Researcher: The target is a bacterial SagB-type dehydrogenase domain-containing protein: MYPLQLYLVVGTVQDLTPGVYGYHPDRHHLVLIQRSDRRNLLASAAFGQDWLANAAAIVVFAADYNRTTRKYGESGKRYVHMKAGHAGQNLFLQAGALDLITVIVGDFDDEEIANVLGLPVQEQSLILMPIGRKQ

The starting design is an antibody Fv: VH: DVQLQESGPSLVKPSQTLSLTCSVTGDSVTSRSWSWIRKFPGNRLEYMGFVARSGRKYYNPSLKSRISITRDTSKNQYYLDLNSVTTEDTATYYCANPNQGYWGQGTLVTVSA VL: DIVLTQSPATLSVTPGNSVSLSCRASQSVDIALHWYQQKSHESPRLLIKYADQLLSGIPSRFSGSGSGTDFTLSINSVETEDFGMYFCQQRLSNIPTFGGGTKLEIK

Predicted starting complex, target first:
Amino acid sequence: MYPLQLYLVVGTVQDLTPGVYGYHPDRHHLVLIQRSDRRNLLASAAFGQDWLANAAAIVVFAADYNRTTRKYGESGKRYVHMKAGHAGQNLFLQAGALDLITVIVGDFDDEEIANVLGLPVQEQSLILMPIGRKQ
Amino acid sequence: DVQLQESGPSLVKPSQTLSLTCSVTGDSVTSRSWSWIRKFPGNRLEYMGFVARSGRKYYNPSLKSRISITRDTSKNQYYLDLNSVTTEDTATYYCANPNQGYWGQGTLVTVSA
Amino acid sequence: DIVLTQSPATLSVTPGNSVSLSCRASQSVDIALHWYQQKSHESPRLLIKYADQLLSGIPSRFSGSGSGTDFTLSINSVETEDFGMYFCQQRLSNIPTFGGGTKLEIK
Repeated sequence: MYPLQLYLVVGTVQDLTPGVYGYHPDRHHLVLIQRSDRRNLLASAAFGQDWLANAAAIVVFAADYNRTTRKYGESGKRYVHMKAGHAGQNLFLQAGALDLITVIVGDFDDEEIANVLGLPVQEQSLILMPIGRKQ
Repeated sequence: DVQLQESGPSLVKPSQTLSLTCSVTGDSVTSRSWSWIRKFPGNRLEYMGFVARSGRKYYNPSLKSRISITRDTSKNQYYLDLNSVTTEDTATYYCANPNQGYWGQGTLVTVSA
Repeated sequence: DIVLTQSPATLSVTPGNSVSLSCRASQSVDIALHWYQQKSHESPRLLIKYADQLLSGIPSRFSGSGSGTDFTLSINSVETEDFGMYFCQQRLSNIPTFGGGTKLEIK
């Protein structure tokens, strides 16, 4: 049982229209969830962090805690948080390998992020990672 | 069910500090952002500020030098301190998480000599 | 600060008729414009988020439209429980701002 769900908020990415996409790892494809460029709304939900509005795309790590806490209770939350940290570090390493930059954004309005992304009610955003080229 | 309840004085003298408490039930004070919003006579609403889940505070620039929002996790409460009040601070004060539709009942605070 | 100007300040209507309330922003707020209702002696109630998304439990006679700087709240066939104050709010800036309100009253 993998606890994380990935979403992609697209602004300026070649061959990909702006919007919010869900990532489906079993087939390595993206499914459009919300139309239009929502980077400004995401930046507002993250208390005005401007890099979110200007990034080419933002990777969002979310979780459904119930998938894990049904089996492990409170320890399930710790497991989810550790997996989010591992996933974020992997994204840092991958971005570096591709000559891109990113940062972890962990301070945001959880409910507003869910509204902007169109998240299912049982999912909660854990971290946002804007991706772009240096400067 | 999340419920918010304001408490504090209804009358404050000019130049004093207005201090209000919001008691939160049905959720942890550290699990969401919590705001203070006020309504002036004449129905003008002003968003005063909030404390984020992380504990970071965000204040309306018009109040920046006078406002403080804090929280106490052991009591599950958060607070408003507004320094150096004048009669222009007379308003109904609400504690809220407006994005989720949670509002207290509001408490009228009158600033008068 | 982003200033929101609501018009008209007061709108008198006979129940059953339809009305539109205007909110104009001093600069673009994209779709980050929300509508609240406040009846006498009650706390504000969120009706519409992101310009046009009706909250669960709000009657379908309410609708919103607009983007950028010009926004409209419409009430189709006003009912007696709809009378009260209506406020727009922008949440694109770090600290949200509210419009001055429109009072909806019985004609």

How does it sit?

Modeller: All structures and binding outcomes here are computed, and none has been measured. Numbering is sequential along each chain; residues marked VH or VL are the antibody's, and the rest are the target's.

VL faces helical residues. VL Ile31 and VL Tyr50 rest against Leu41, with the tyrosine also reaching Asn115 and Val116. VL Leu92 makes a backbone hydrogen bond to Ser44. Salt bridges join VL Arg91 to Glu112 and VH Arg53 to Asp110, while VH Tyr58 lies against Phe47 in a loop.

Researcher: Is VL Tyr50 to Lys deleterious to binding?

Modeller: Yes, it is predicted to be. This CDR-L2 ring covers Leu41, Asn115 and Val116, and the lysine design has no reliable pose. A flexible, charged chain is probably a poor cover for that partly hydrophobic patch.

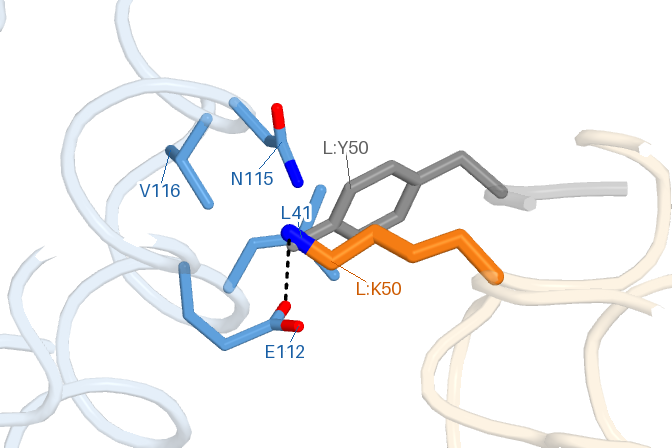
VL Tyr50 to Lys, with the old side chain gray, the new one orange, and target Leu41, Glu112, Asn115 and Val116 blue. Only one of the repeated predictions is pictured each time, with dashes for its possible hydrogen bonds; only those that persist from model to model count as bonds in the text.

Researcher: What's the binding outcome of VH Tyr58 to Gly?

Modeller: No meaningful predicted shift. This CDR-H2 position loses Phe47, and VL Tyr50 loses Leu41. New contacts may compensate: VH Ser33 with Phe47, VH Ser54 with Asp107, and VH Asn99 with Glu112.

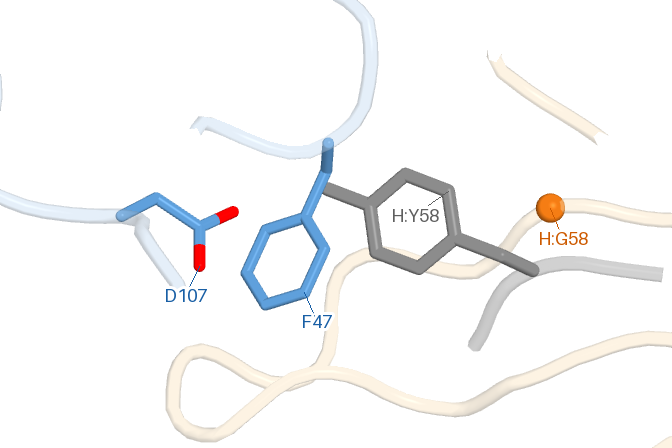
VH Tyr58 to Gly, with Phe47 and Asp107.

Researcher: Is VH Arg53 to Tyr, together with VH Arg56 to Tyr, a neutral change?

Modeller: No, the pair is predicted to be detrimental. These CDR-H2 arginines respectively pair with Asp110 and graze Asp107; with tyrosines, no convincing pose emerges. Bulky rings may suit this acidic stretch poorly, but I can't separate the substitutions.

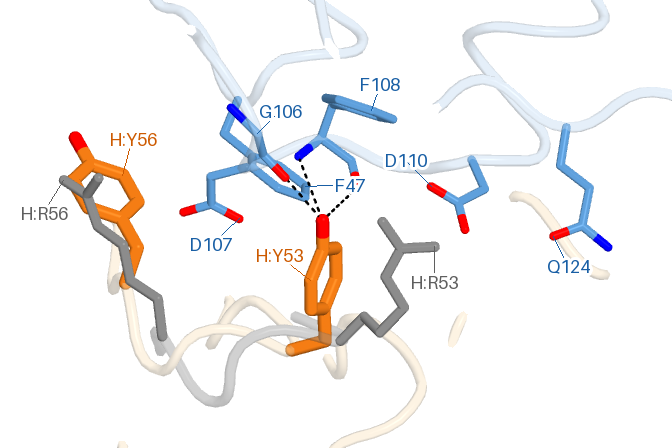
VH Arg53 to Tyr and VH Arg56 to Tyr, with Phe47, Asp107 and Asp110.

Researcher: I'm worried VL Arg91 to Asp might wreck binding. Should I be?

Modeller: Yes, binding is predicted to worsen sharply. The CDR-L3 arginine pairs with Glu112, and the aspartate design can't be placed confidently. Repulsion between the two acids is a likely reason.

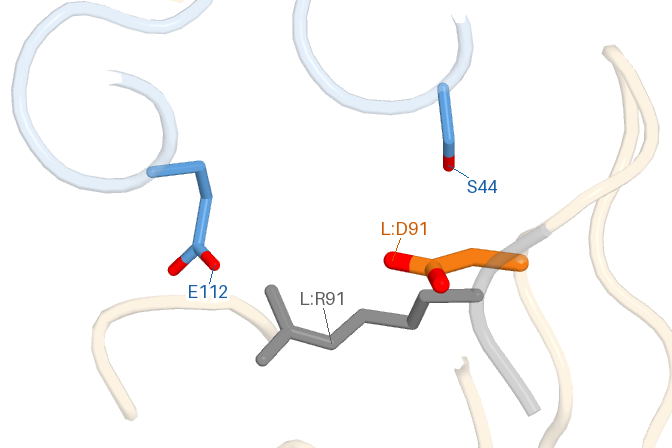
VL Arg91 to Asp, with Ser44 and Glu112.

Researcher: I'm tempted to drop VH Arg53 to Asp. Would I miss a better binder?

Modeller: No, it is expected to bind about the same. A like charge near Asp110 replaces the salt bridge. The contacts don't explain that tolerance, but the bridge seems dispensable.

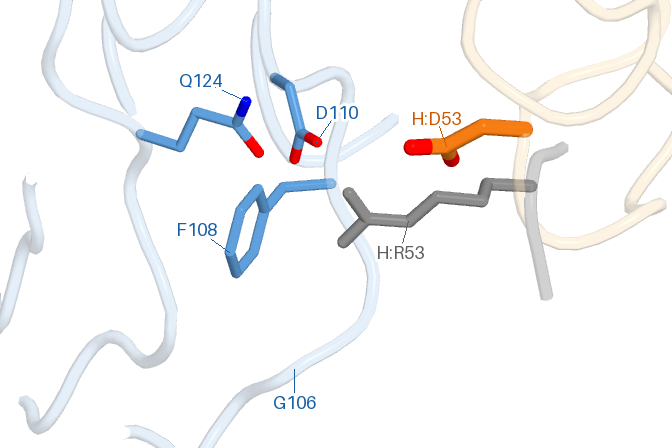
VH Arg53 to Asp, with Phe108 and Asp110.

Researcher: Does the design combining VH Ser54 to Leu and VL Leu92 to Glu lose affinity?

Modeller: Yes, predicted affinity falls. Originally the CDR-H2 serine brushes Asp107 and the CDR-L3 leucine's backbone bonds to Ser44; afterwards the pose is uncertain. Added bulk or added negative charge could be responsible.

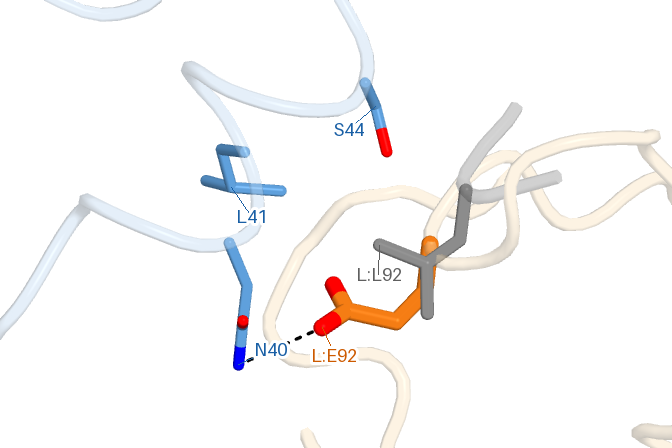
VL Leu92 to Glu, with Asn40, Leu41 and Ser44.

Researcher: Is VL Ala32 to Tyr deleterious?

Modeller: Yes, severely so in the prediction. This CDR-L1 alanine only just reaches Leu41, and tyrosine leaves no trustworthy pose. A light contact need not mean spare room: the ring probably crowds the helix.

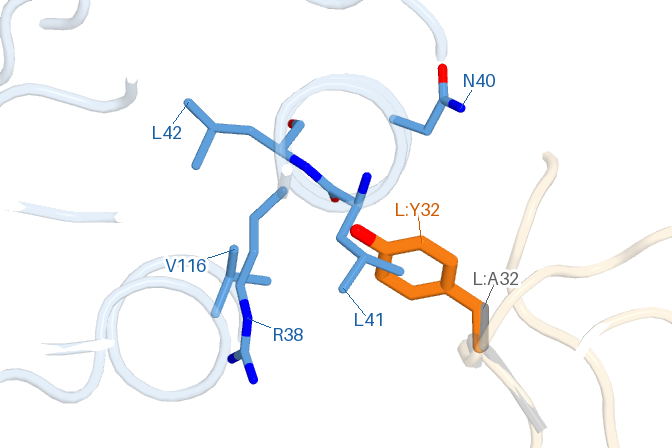
VL Ala32 to Tyr laid onto the earlier design's pose, with Asn40, Leu41 and Val116.

Researcher: What's the outcome of VL Arg91 to Ser?

Modeller: A predicted improvement, making this the current lead. The Glu112 bridge goes, serine merely skims Ser44, and VL Tyr50 loses Leu41. However, VH Arg53 gains a hydrogen bond to the Gly106 backbone, VH Ser54 meets Asp107, and VH Asn99 meets Glu112. Removing the long arginine may let VH settle better, provided the replacement isn't acidic.

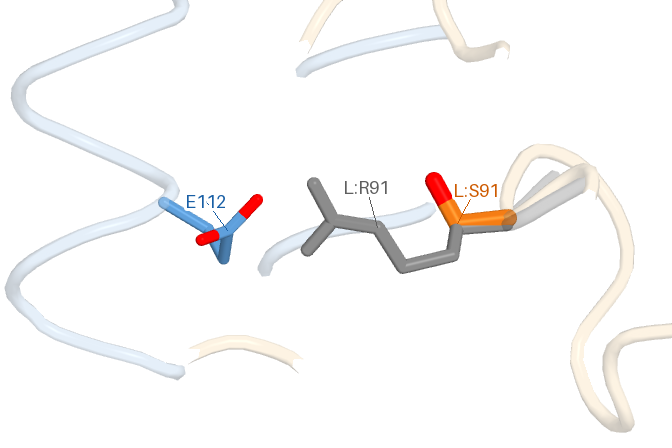
VL Arg91 to Ser, with Glu112.

Researcher: On that lead, is VL Leu92 to Tyr neutral?

Modeller: No, it is computed to be highly detrimental. Leucine sits against Asn40 and bonds through its backbone to Ser44, whereas tyrosine lies against Leu41. VH Arg32 also loses its salt bridge to Glu111, and VH Asn99 its hydrogen bond to Asp109. The larger ring may shift the whole Fv.

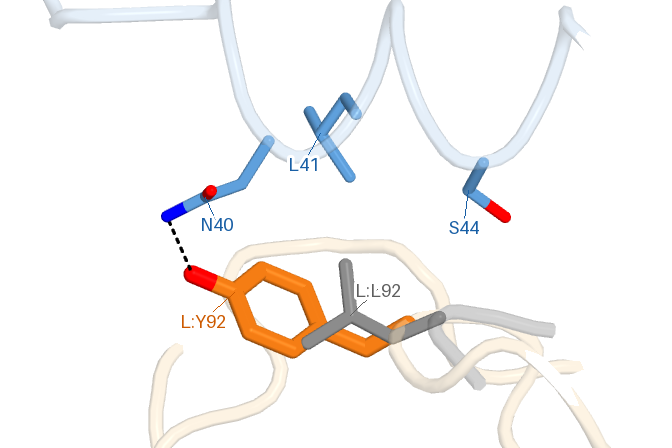
VL Leu92 to Tyr, with Asn40, Leu41 and Ser44.

Researcher: Should I worry about combining VH Arg53 to Tyr with VL Leu92 to Phe?

Modeller: Yes, predicted binding is far worse. The lead holds Gly106 and Asp110 through the arginine, and Asn40 and Ser44 through the leucine; this design has no dependable pose. Another ring at VL 92 is suspect, though neither substitution is isolated.

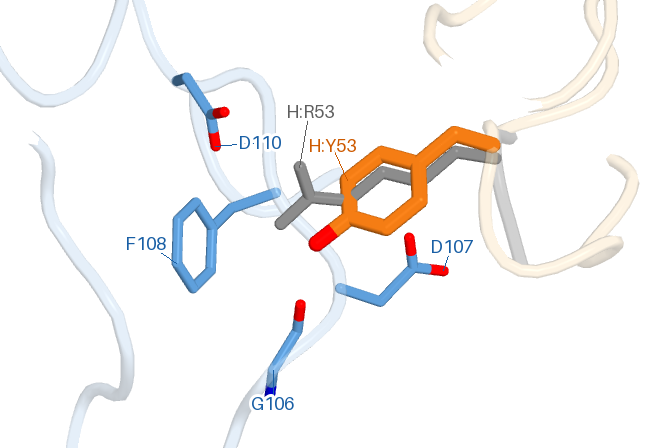
VH Arg53 to Tyr laid onto the earlier design's pose, with Gly106, Asp107, Phe108 and Asp110.

Researcher: Would dropping VL Asn94 to Val mean missing a better binder?

Modeller: Yes, keep it; it is predicted to bind better and becomes the current lead, retaining VL Ser91. The CDR-L3 asparagine hardly reaches Phe47 and Gly48, while valine nestles against Phe47. That hydrophobic match apparently outweighs losing the VH Arg53 bond to Gly106 and the VH Ser54 contact with Asp107.

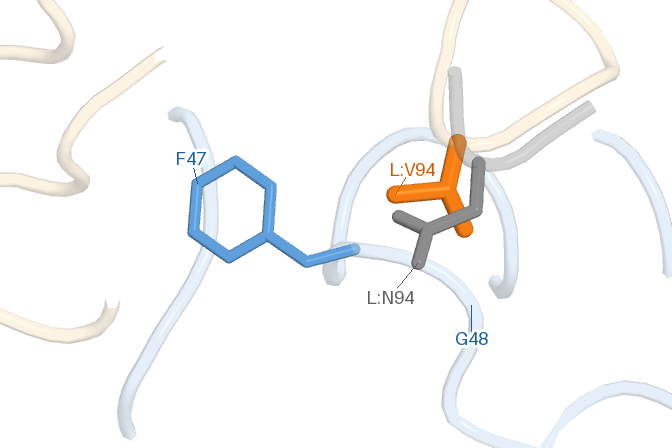
VL Asn94 to Val, with Phe47 and Gly48.

Researcher: Does VL Ser91 to Gln lose affinity?

Modeller: No, modelled affinity is preserved. Glutamine grazes Ser44, as serine does, and also Glu112. Such faint contacts seem to add little, so serine stays.

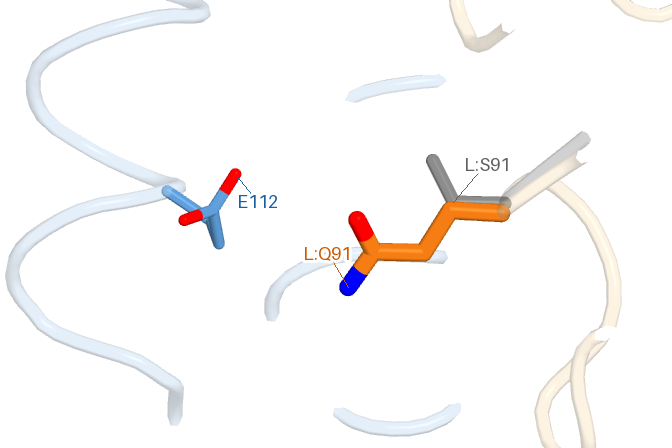
VL Ser91 to Gln, with Glu112.

Researcher: Is VL Gln53 to Lys plus VL Ser91 to Gly deleterious?

Modeller: No, the pair is predicted to be advantageous, and both join VL Val94 in the current lead. In CDR-L2, glutamine brushes Asn115, while lysine has no lasting contact. Glycine, like serine, just skims Ser44. The contacts don't explain the gain, and neither substitution can take the credit alone.

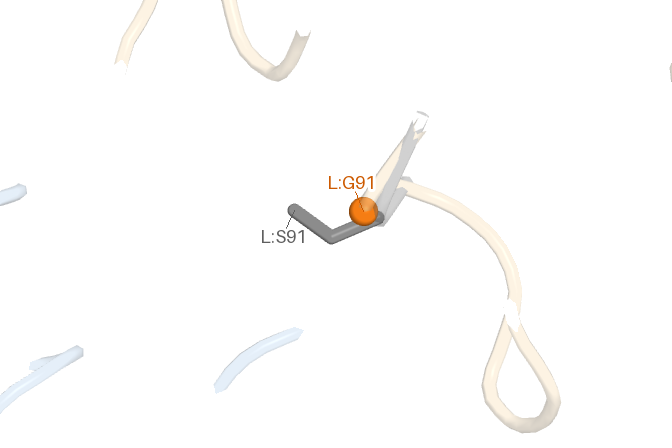
VL Ser91 to Gly, with no target residue close enough to draw.

Researcher: What's the outcome of VH Gln100 to Arg?

Modeller: No meaningful predicted shift, so glutamine stays. Either side chain at this CDR-H3 position rests against Glu111. The new arginine forms no salt bridge, and VH Arg32 loses its own with Glu111, so the extra charge seems to buy nothing.

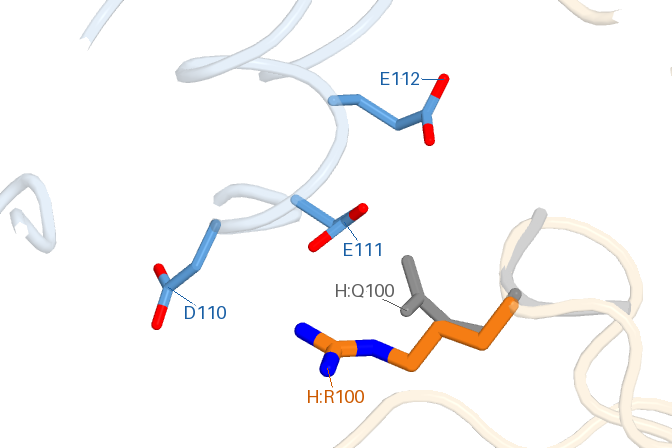
VH Gln100 to Arg, with Asp110, Glu111 and Glu112.

Researcher: Is VL Lys49 to His neutral?

Modeller: No, it is predicted to be detrimental. This framework lysine's salt bridge to Glu112 becomes a hydrogen bond. VH Arg53 regains Gly106 and VH Arg56 pairs with Asp107, but apparently not enough to compensate. Shorter and mostly uncharged, histidine is probably a weaker partner for glutamate.

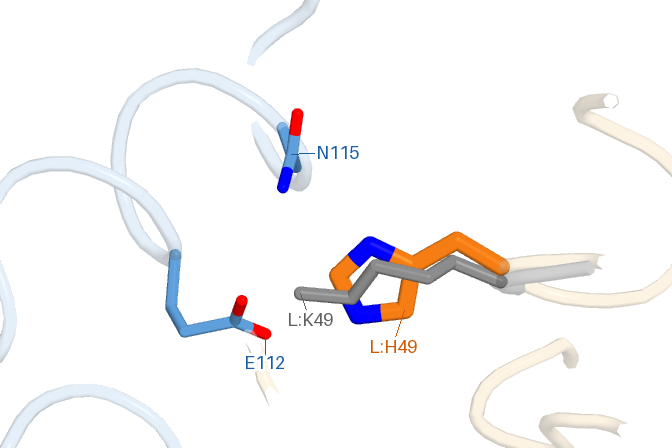
VL Lys49 to His, with Glu112 and Asn115.

Researcher: Might VH Arg53 to Lys wreck binding?

Modeller: No, it is predicted to leave binding alone. Lysine keeps the Asp110 salt bridge, although the aspartate result suggests charge matters little here. Arginine stays.

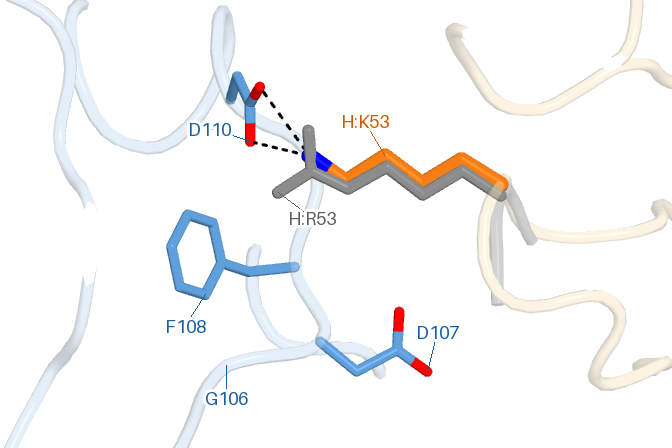
VH Arg53 to Lys, with Gly106, Asp107, Phe108 and Asp110.

Researcher: Which design is best overall?

Modeller: The one carrying VL Gln53 to Lys, VL Arg91 to Gly and VL Asn94 to Val. It is predicted to bind far better than the start, with moderate confidence in its interface: VH: DVQLQESGPSLVKPSQTLSLTCSVTGDSVTSRSWSWIRKFPGNRLEYMGFVARSGRKYYNPSLKSRISITRDTSKNQYYLDLNSVTTEDTATYYCANPNQGYWGQGTLVTVSA VL: DIVLTQSPATLSVTPGNSVSLSCRASQSVDIALHWYQQKSHESPRLLIKYADKLLSGIPSRFSGSGSGTDFTLSINSVETEDFGMYFCQQGLSVIPTFGGGTKLEIK

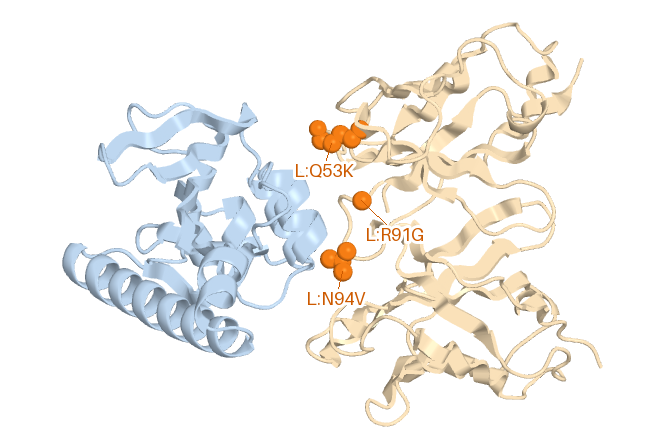
The final complex, with the target pale blue, the binder pale orange, and side chains that differ from the start as orange spheres.

Researcher: So what does this target want from a binder?

Modeller: The predictions favor hydrophobic cover for Phe47, from VL Val94 alongside VH Phe50, VH Ala52 and VH Tyr58, though that tyrosine appears dispensable in the starting design. On the helices, they favor VL Tyr50 over Glu112, Asn115 and Val116, and VL Leu92 at Asn40 and Ser44. VL Asp30 and VL Ile31 meet Leu41, beside a small residue at VL 32.

Along the acidic stretch, they favor a positive VL Lys49 at Glu112. VH Arg32 pairs with Glu111, and polar VH Ser54 and VH Asn99 bond to Asp107 and Asp109. Not every salt bridge helps: VH 53 tolerates either charge, and VL 91 does best uncharged.

They disfavor an acid at VL 91, tyrosine at VL 32 or VL 92, lysine at VL 50 and histidine at VL 49. Tyrosine at VH 53 remains doubtful, since it appears only in pairs that lose predicted affinity.